A binder for this site on an actinomycete NUDIX hydrolase has to cover a surface rich in proline, alanine and glycine, where few side chains can form hydrogen bonds and charged groups lie among the nonpolar ones. All structures and binding outcomes described here come from computation, not experiment.

Target sequence: MSHVVASADVVLGDPRRWLADPTNAGTPIAVECWIFDPEGSHVLLVEHRWRGWVPPGGAVEAGEGPRDAALRELFEETGVVADLSPAPVLACLRSYRGDWEPSLSFTFAAVSDRGDLRGERGQPCAWTRLGHVWTSIFPEDRARMRTFLASRS

Starting binder sequence: SVEEIIDLFLRILEAISRGEEPPPIPDLGITEDEFWQLVLFAWARYDMDEDGKDEGLSPEERERRAREREERWERFRAYLESQPIRFRR

Co-folded model of the target and the binder:
């Protein structure tokens, strides 16, 4: 099974509205990192067994802020240390498994030279060309990354 | 209620941002997992409102506010950890 697609994957244009509604307070919060090379030609991805290729990321631990969680997950999953954006560059409601309720994900971004990677056991990581399509539970991520990079310049 | 707990955390964040004494945290009747979920939700809500105020700022001003954001989180966490909070099992 190489093409599981998330049941929800929606960019929030105004995440403040979602967060202003206390009935959403039980929504799990996740963090992700978009790490690009200086040329904007590659992004750092990790391969999960069921999710395919996705940005590094994970859950926020007790006592941890979202940006600190993103830094920790980035290092744990890839060995990379980068100066992540101080605020998220994207917020999505997305399902990390096809049968789960959506999480609110916050994505942080940074630029880092392509160097050696240290993946976790059983989870390959790679600098992946943005010009090439990759298999992912989040098939729109590539386009979102390209839009983000275009808006930066 | 969940709404009251979120409101309390937002008041704590506002007090920290103003350099004022935050309100104390009573027994909330929730689990530790629920506590940190609500802390994170309140932080995200507060942080998104503050990020929206960066429109039109110079790069230097944005960098200063980024450092203030980091300091605010650290003080918020330190305050929460200083409180004698009891969790439901």
């Amino acid at each position: 099974m190489s093409h599981v697609v998330a049941s929800a994957d929606v960019v929030l244009g105004d995440p403040r509205r979602w967060l202003a509604d206390p009935t959403n307070a039980g929504t799990p919060i996740a963090v992700e990192c978009w790490i690009f090379d200086p040329e904007g030609s590659h992004v750092l991805l990790v391969e999960h067994r069921w999710r395919g290729w996705v940005p590094p990321g994970g859950a926020v631990e007790a006592g941890e802020g979202p940006r600190d969680a993103a830094l920790r997950e980035l290092f744990e999953e890839t060995g990379v240390v980068a100066d992540l954006s101080p605020a998220p560059v994207l917020a999505c409601l997305r399902s990390y498994r096809g049968d789960w309720e959506p999480s609110l994900s916050f994505t942080f971004a940074a630029v880092s030279d392509r160097g050696d990677l240290r993946g976790e056991r059983g989870q390959p990581c790679a600098w992946t060309r943005l010009g090439h399509v990759w298999t992912s539970i989040f098939p729109e991520d590539r386009a979102r990354m390209r839009t983000f990079l275009a808006s930066r310049s | 209620s969940v709404e009251e707990i979120i409101d309390l955390f937002l008041r704590i964040l506002e007090a920290i941002s103003r350099g004022e004494e935050p309100p104390p945290i009573p027994d909330l009747g929730i689990t530790e997992d629920e506590f940190w979920q609500l802390v994170l939700f309140a932080w995200a809500r507060y942080d998104m409102d503050e990020d929206g105020k960066d429109e039109g700022l110079s790069p230097e001003e944005r960098e200063r506010r980024a450092r203030e954001r980091e300091e605010r989180w650290e003080r918020f966490r330190a305050y929460l950890e200083s409180q004698p909070i009891r969790f439901r099992r």

The starting minibinder meets the target mainly through its second and third helices. Each design is compared with the parent, the best sequence so far, and its mutations are kept only where stated.

The first design combines R45M and A66I. Binder Arg45 lies against target Leu19 and Ala20, hydrogen-bonding to the Ala20 backbone, while Ala66 rests on target Pro86. The variant shows far poorer predicted binding. No reliable bound arrangement emerges, so the cause is uncertain, although methionine cannot donate that bond and isoleucine may crowd the proline.

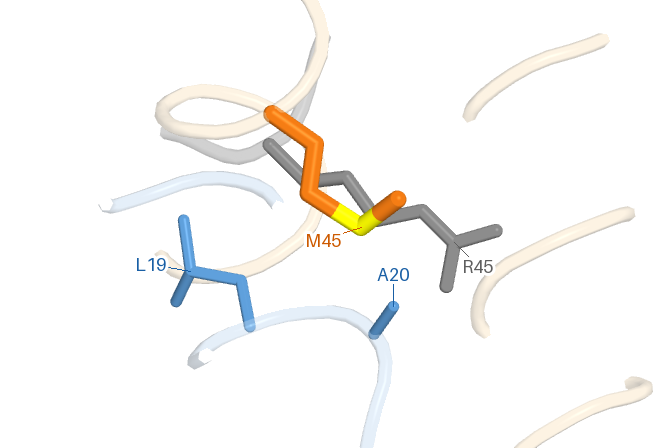
R45M beside target Leu19 and Ala20, with the old side chain gray, the new one orange and target residues blue. The close-ups each come from a single predicted structure, whose polar contacts are dashed; the text counts only contacts that most of the models share.

Q37D and R69M replace a glutamine that hydrogen-bonds to the backbone of target Ala25 and Thr27, and an arginine that grazes target Pro86 and Ala87. Predicted affinity is greatly decreased relative to the parent. Neither new residue keeps a consistent contact. Aspartate is shorter than glutamine and lacks its donor group, a plausible source of the loss.

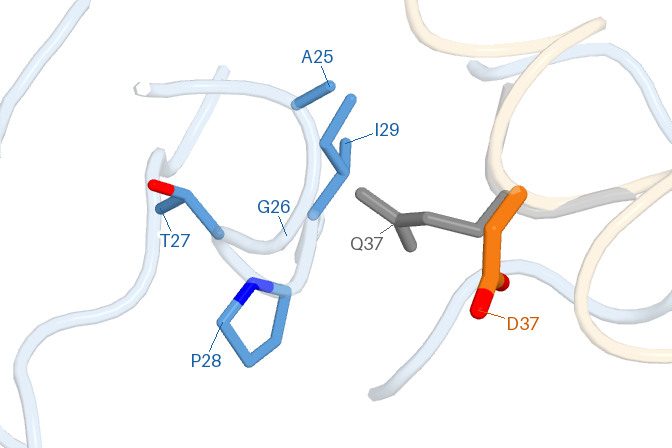
Q37D and the target stretch from Ala25 to Ile29.

E3T alters a residue lying on target Pro22, and L40F one nestled among target Ile29, Val60 and Pro66. Under these mutations, modelled affinity moves sharply downward. Thr3 only brushes Pro22, and Phe40 loses Pro66, suggesting that a flat ring fits this patch less well than leucine.

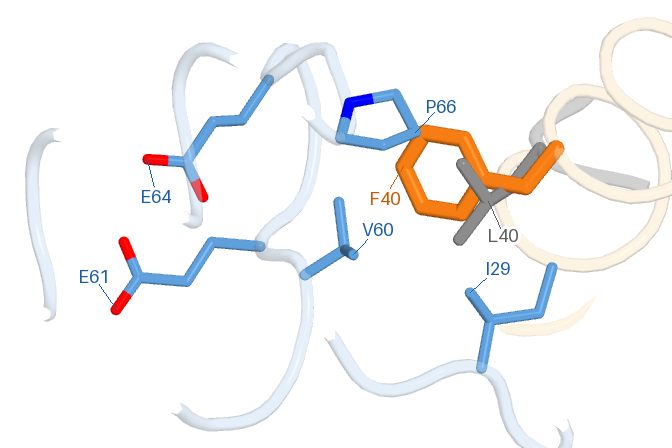
L40F with target Ile29, Val60 and Pro66.

L40M changes the same leucine, alongside M48Y, whose methionine reaches target Pro15, Arg16, Leu19, Pro88 and Phe106. Once both are in the sequence, expected affinity is much lower. Met40 retains the leucine's partners, but Tyr48 loses Leu19 and Pro88, and binder Ile6 leaves target Pro22. A rigid ring may be unable to follow the contours that methionine fills.

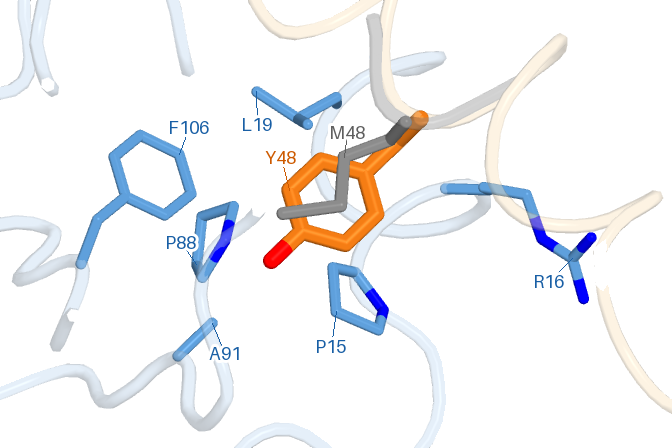
M48Y among target Pro15, Arg16, Leu19, Pro88 and Phe106.

R45Y revisits the arginine at target Leu19 and Ala20, and E70F replaces a glutamate salt-bridged to target Arg67. The variant shows poorer predicted binding. Tyr45 still covers both residues but makes no backbone hydrogen bond, while Phe70 lies on target Arg67 and Pro86. The lost polar interactions may outweigh a new salt bridge between binder Asp49 and target Arg16.

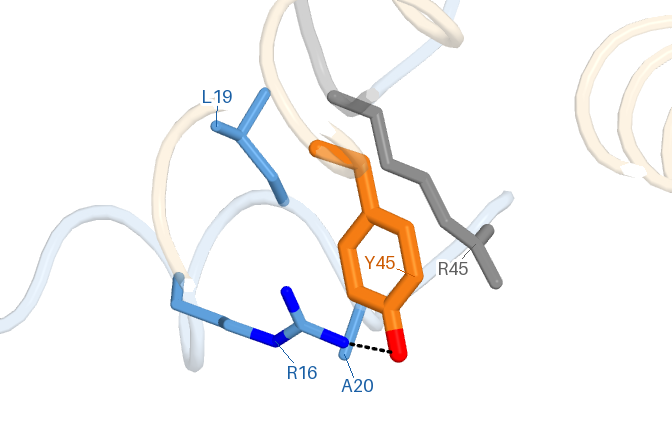
R45Y near target Arg16, Leu19 and Ala20.

D47F and R86P change a second-helix aspartate and a loop arginine, neither in regular contact with the target. Computed affinity is increased, and this design becomes the parent. Phe47 lightly touches target Pro86, while the binder's new proline makes no lasting contact. Binder Trp43 gains target Pro88 and Phe106, though other contacts, including the Glu70 salt bridge, lapse. Removing a charge beside a nonpolar patch may help, but the mutations are not separated.

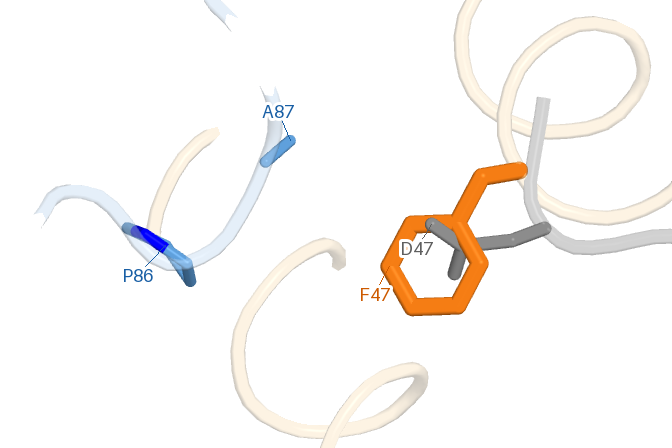
D47F beside target Pro86 and Ala87.

D49E and G52A affect two second-helix residues that only skim target Arg16. With this pair, predicted affinity moves upward, and both are carried forward. Both new side chains lie against Arg16, and Glu49 forms a salt bridge with it. The extra methylene probably improves reach, while alanine adds a small contact surface and favors a helix.

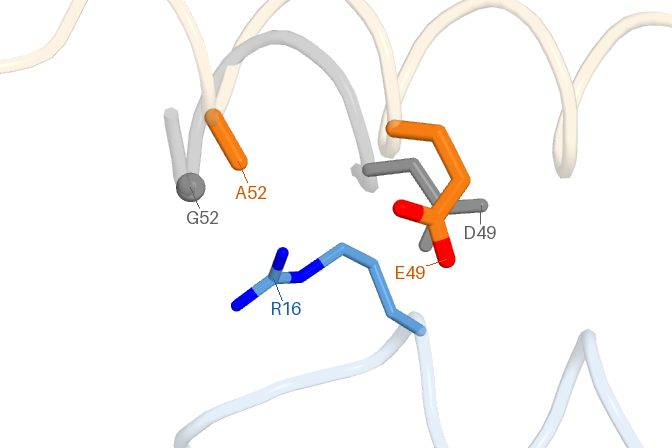
D49E and G52A at target Arg16.

R45H is paired with M48F. In this parent, Arg45 covers target Leu19 and Ala20 and bonds to the Leu19 backbone, while Met48 touches target Pro15, Leu19, Pro88 and Phe106. With both in place, expected affinity is lower. His45 preserves the hydrogen bond but loses Ala20, and Phe48, like tyrosine earlier, loses Leu19. Long, flexible side chains seem to cover this target helix more completely.

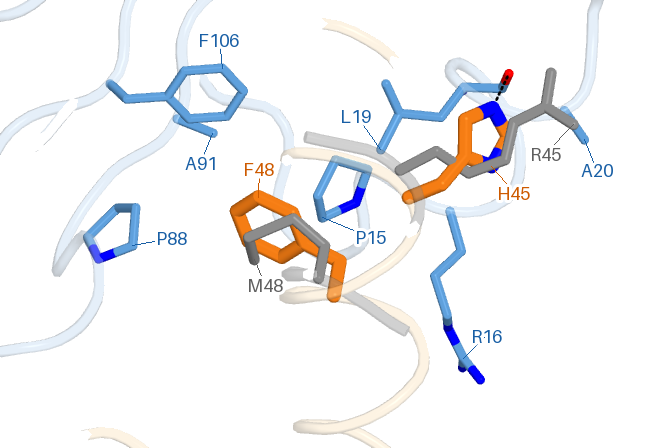
M48F and R45H around target Pro15, Leu19, Ala20 and Phe106.

L38V shortens a residue at the fringe of target Ala25, and L40Y replaces the leucine on target Ile29, Val60 and Pro66. The variant shows far poorer modelled binding. Val38 has no consistent partner. Tyr40 keeps Val60 and bonds to the backbone of target Glu61 and Glu64, but abandons Ile29 and Pro66, while Met48 loses target Phe106. The new bonds apparently cannot replace the nonpolar fit.

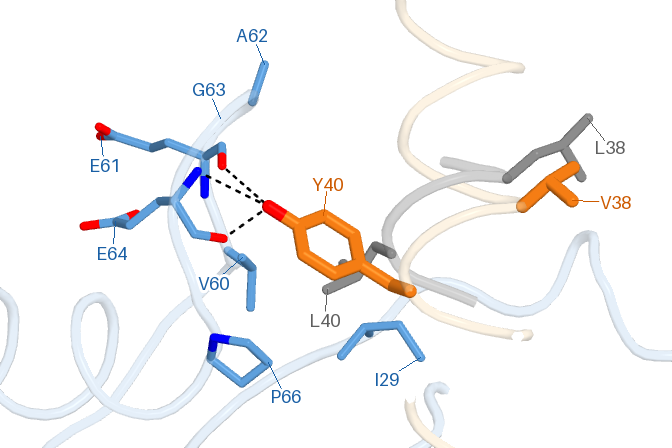
L40Y and L38V, with target Ile29 and Val60 through Glu64.

Q37M replaces the glutamine bonded to target Ala25 and Thr27, while L40F again exchanges that leucine. Predicted affinity is greatly decreased relative to the parent. Met37 touches target Gly26 without hydrogen-bonding, and Phe40 trades target Pro66 for Glu64. Either loss could be responsible.

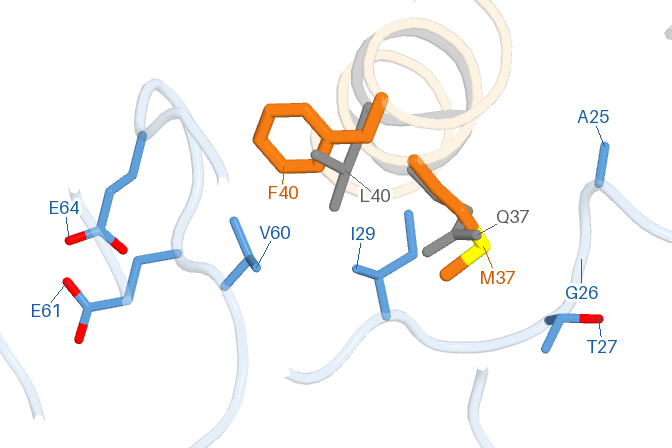
L40F and Q37M near target Ala25, Gly26, Thr27, Ile29 and Val60.

F41Y adds a hydroxyl to a ring lying on target Leu19, Asn24 and Ala25, and E74R reverses a negative charge near target Asp68. Computed affinity hardly moves, and the parent is retained. Tyr41 keeps those contacts and bonds to the backbone of target Leu19 and Asp21, but Arg45 loses its own bond to Leu19, perhaps cancelling the gain. Arg74 finds no regular partner.

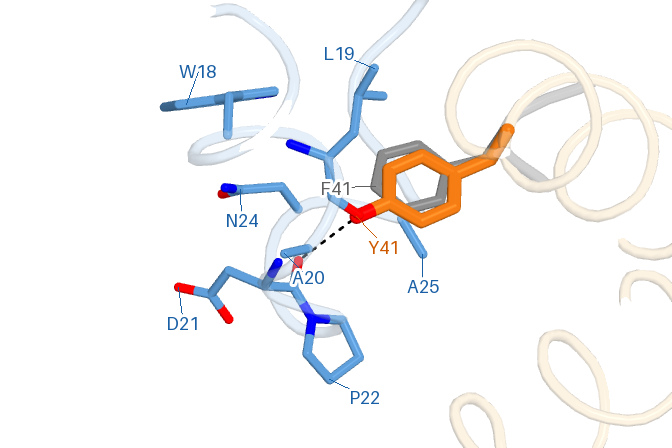
F41Y beside target Leu19, Asp21, Asn24 and Ala25.

Q37F and A66K replace the glutamine at the target Ala25 and Thr27 backbone and the alanine on target Pro86. Once they are introduced, expected affinity is much lower. The binder docks differently, with Phe37 on target Pro15, Pro88, Leu90 and Ala91, and Lys66 without a stable contact. Lost hydrogen bonds or added bulk may disfavor the original arrangement.

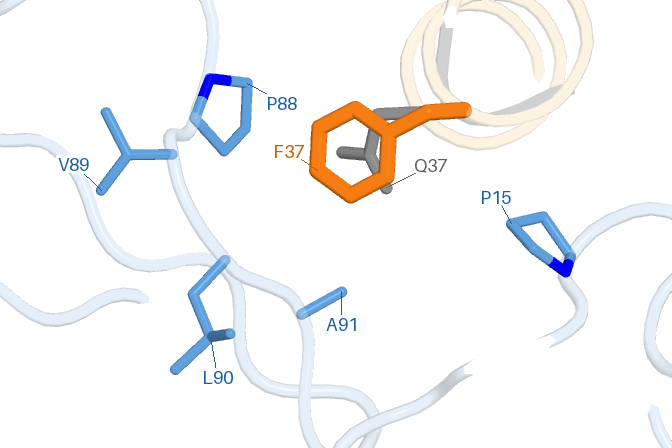
Q37F near target Pro15, Pro88, Leu90 and Ala91, with the old binder overlaid on the new pose.

A52E changes the alanine against target Arg16, and R77Y an arginine that lies on target Gly63 and bonds to its backbone. The variant shows far poorer predicted binding. The binder shifts, Glu52 fails to engage Arg16, and Tyr77 merely grazes target Gly65. Binder Trp36 also loses Gly63, and Glu49 its snug contact with Arg16, so both regions may be disturbed.

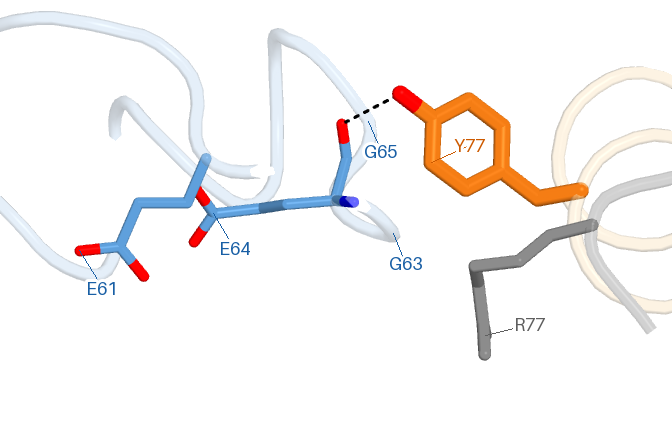
R77Y beside target Gly63, Glu64 and Gly65.

E70V and E74R replace two third-helix glutamates close to target Asp68, with Glu70 also resting on target Arg67. Modelled affinity is increased, making this design the parent. Val70 lies on target Arg67 and Pro86, and Arg74 forms a salt bridge with Asp68. Relief of charge repulsion is a likely reason. Since E74R brought no net gain alongside F41Y, its pairing with Asp68 may depend on removing Glu70.

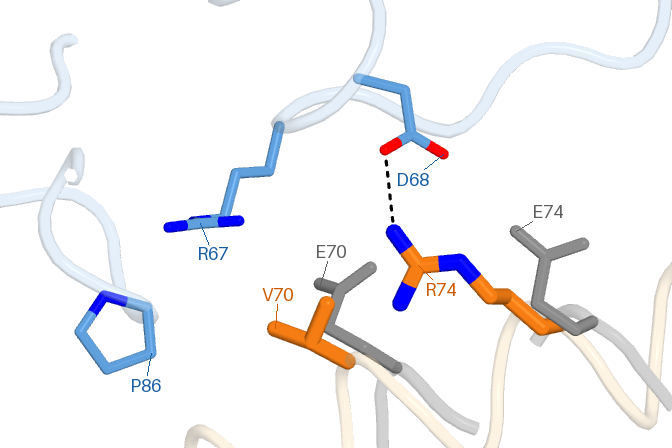
E70V and E74R with target Arg67, Asp68 and Pro86.

F47E and E63D alter a phenylalanine now seated on target Ala87 and Pro88, and a glutamate on target Pro86. Predicted affinity stays about level, and neither is kept. Glu47 retains Pro88, Asp63 only brushes Pro86, and the Glu49 salt bridge lapses. Binder Trp43 gains target Pro88, Phe106 and Phe108, which may compensate, so a ring at position 47 appears dispensable.

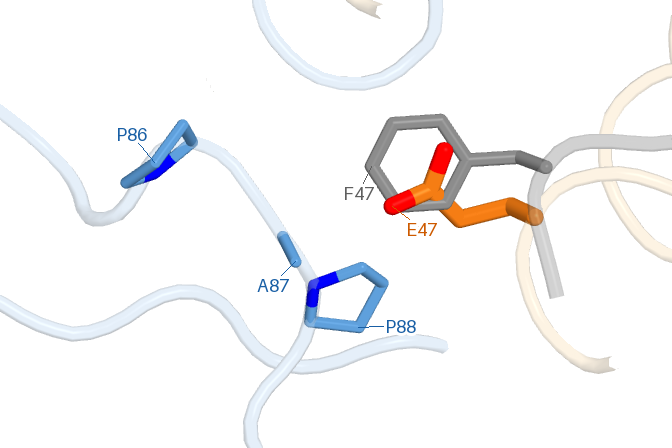
F47E near target Pro86, Ala87 and Pro88.

The best design carries D47F, D49E, G52A, E70V, E74R and R86P. It is predicted to bind far better than the start, with a confidently modelled interface.

Final binder sequence: SVEEIIDLFLRILEAISRGEEPPPIPDLGITEDEFWQLVLFAWARYFMEEDAKDEGLSPEERERRARERVERWRRFRAYLESQPIPFRR

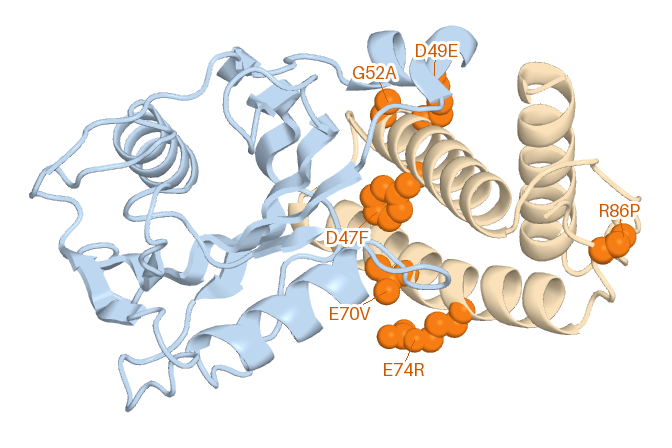
The final complex, with the target pale blue, the binder pale orange and side chains that differ from the start as orange spheres.

Although paired mutations leave individual contributions uncertain, the predictions favor conserving the core of the binder's second helix. This means Gln37 for the target backbone at Ala25 and Thr27, Leu40 for target Ile29, Val60 and Pro66, and an aromatic residue at position 41 on target Leu19. Long, flexible Arg45 and Met48 complete the cover of Leu19 and its surroundings.

Around this core, the predictions favor Glu49 and a small Ala52 at target Arg16, and nonpolar Val70 with positive Arg74 near target Asp68. Ala66 on target Pro86 and Arg77 near target Gly63 are best retained, while position 47 seems more tolerant. Features to avoid are rings at binder positions 40, 45 and 48, loss of the donor at 37, bulk at 66, and paired acidic residues facing target Asp68.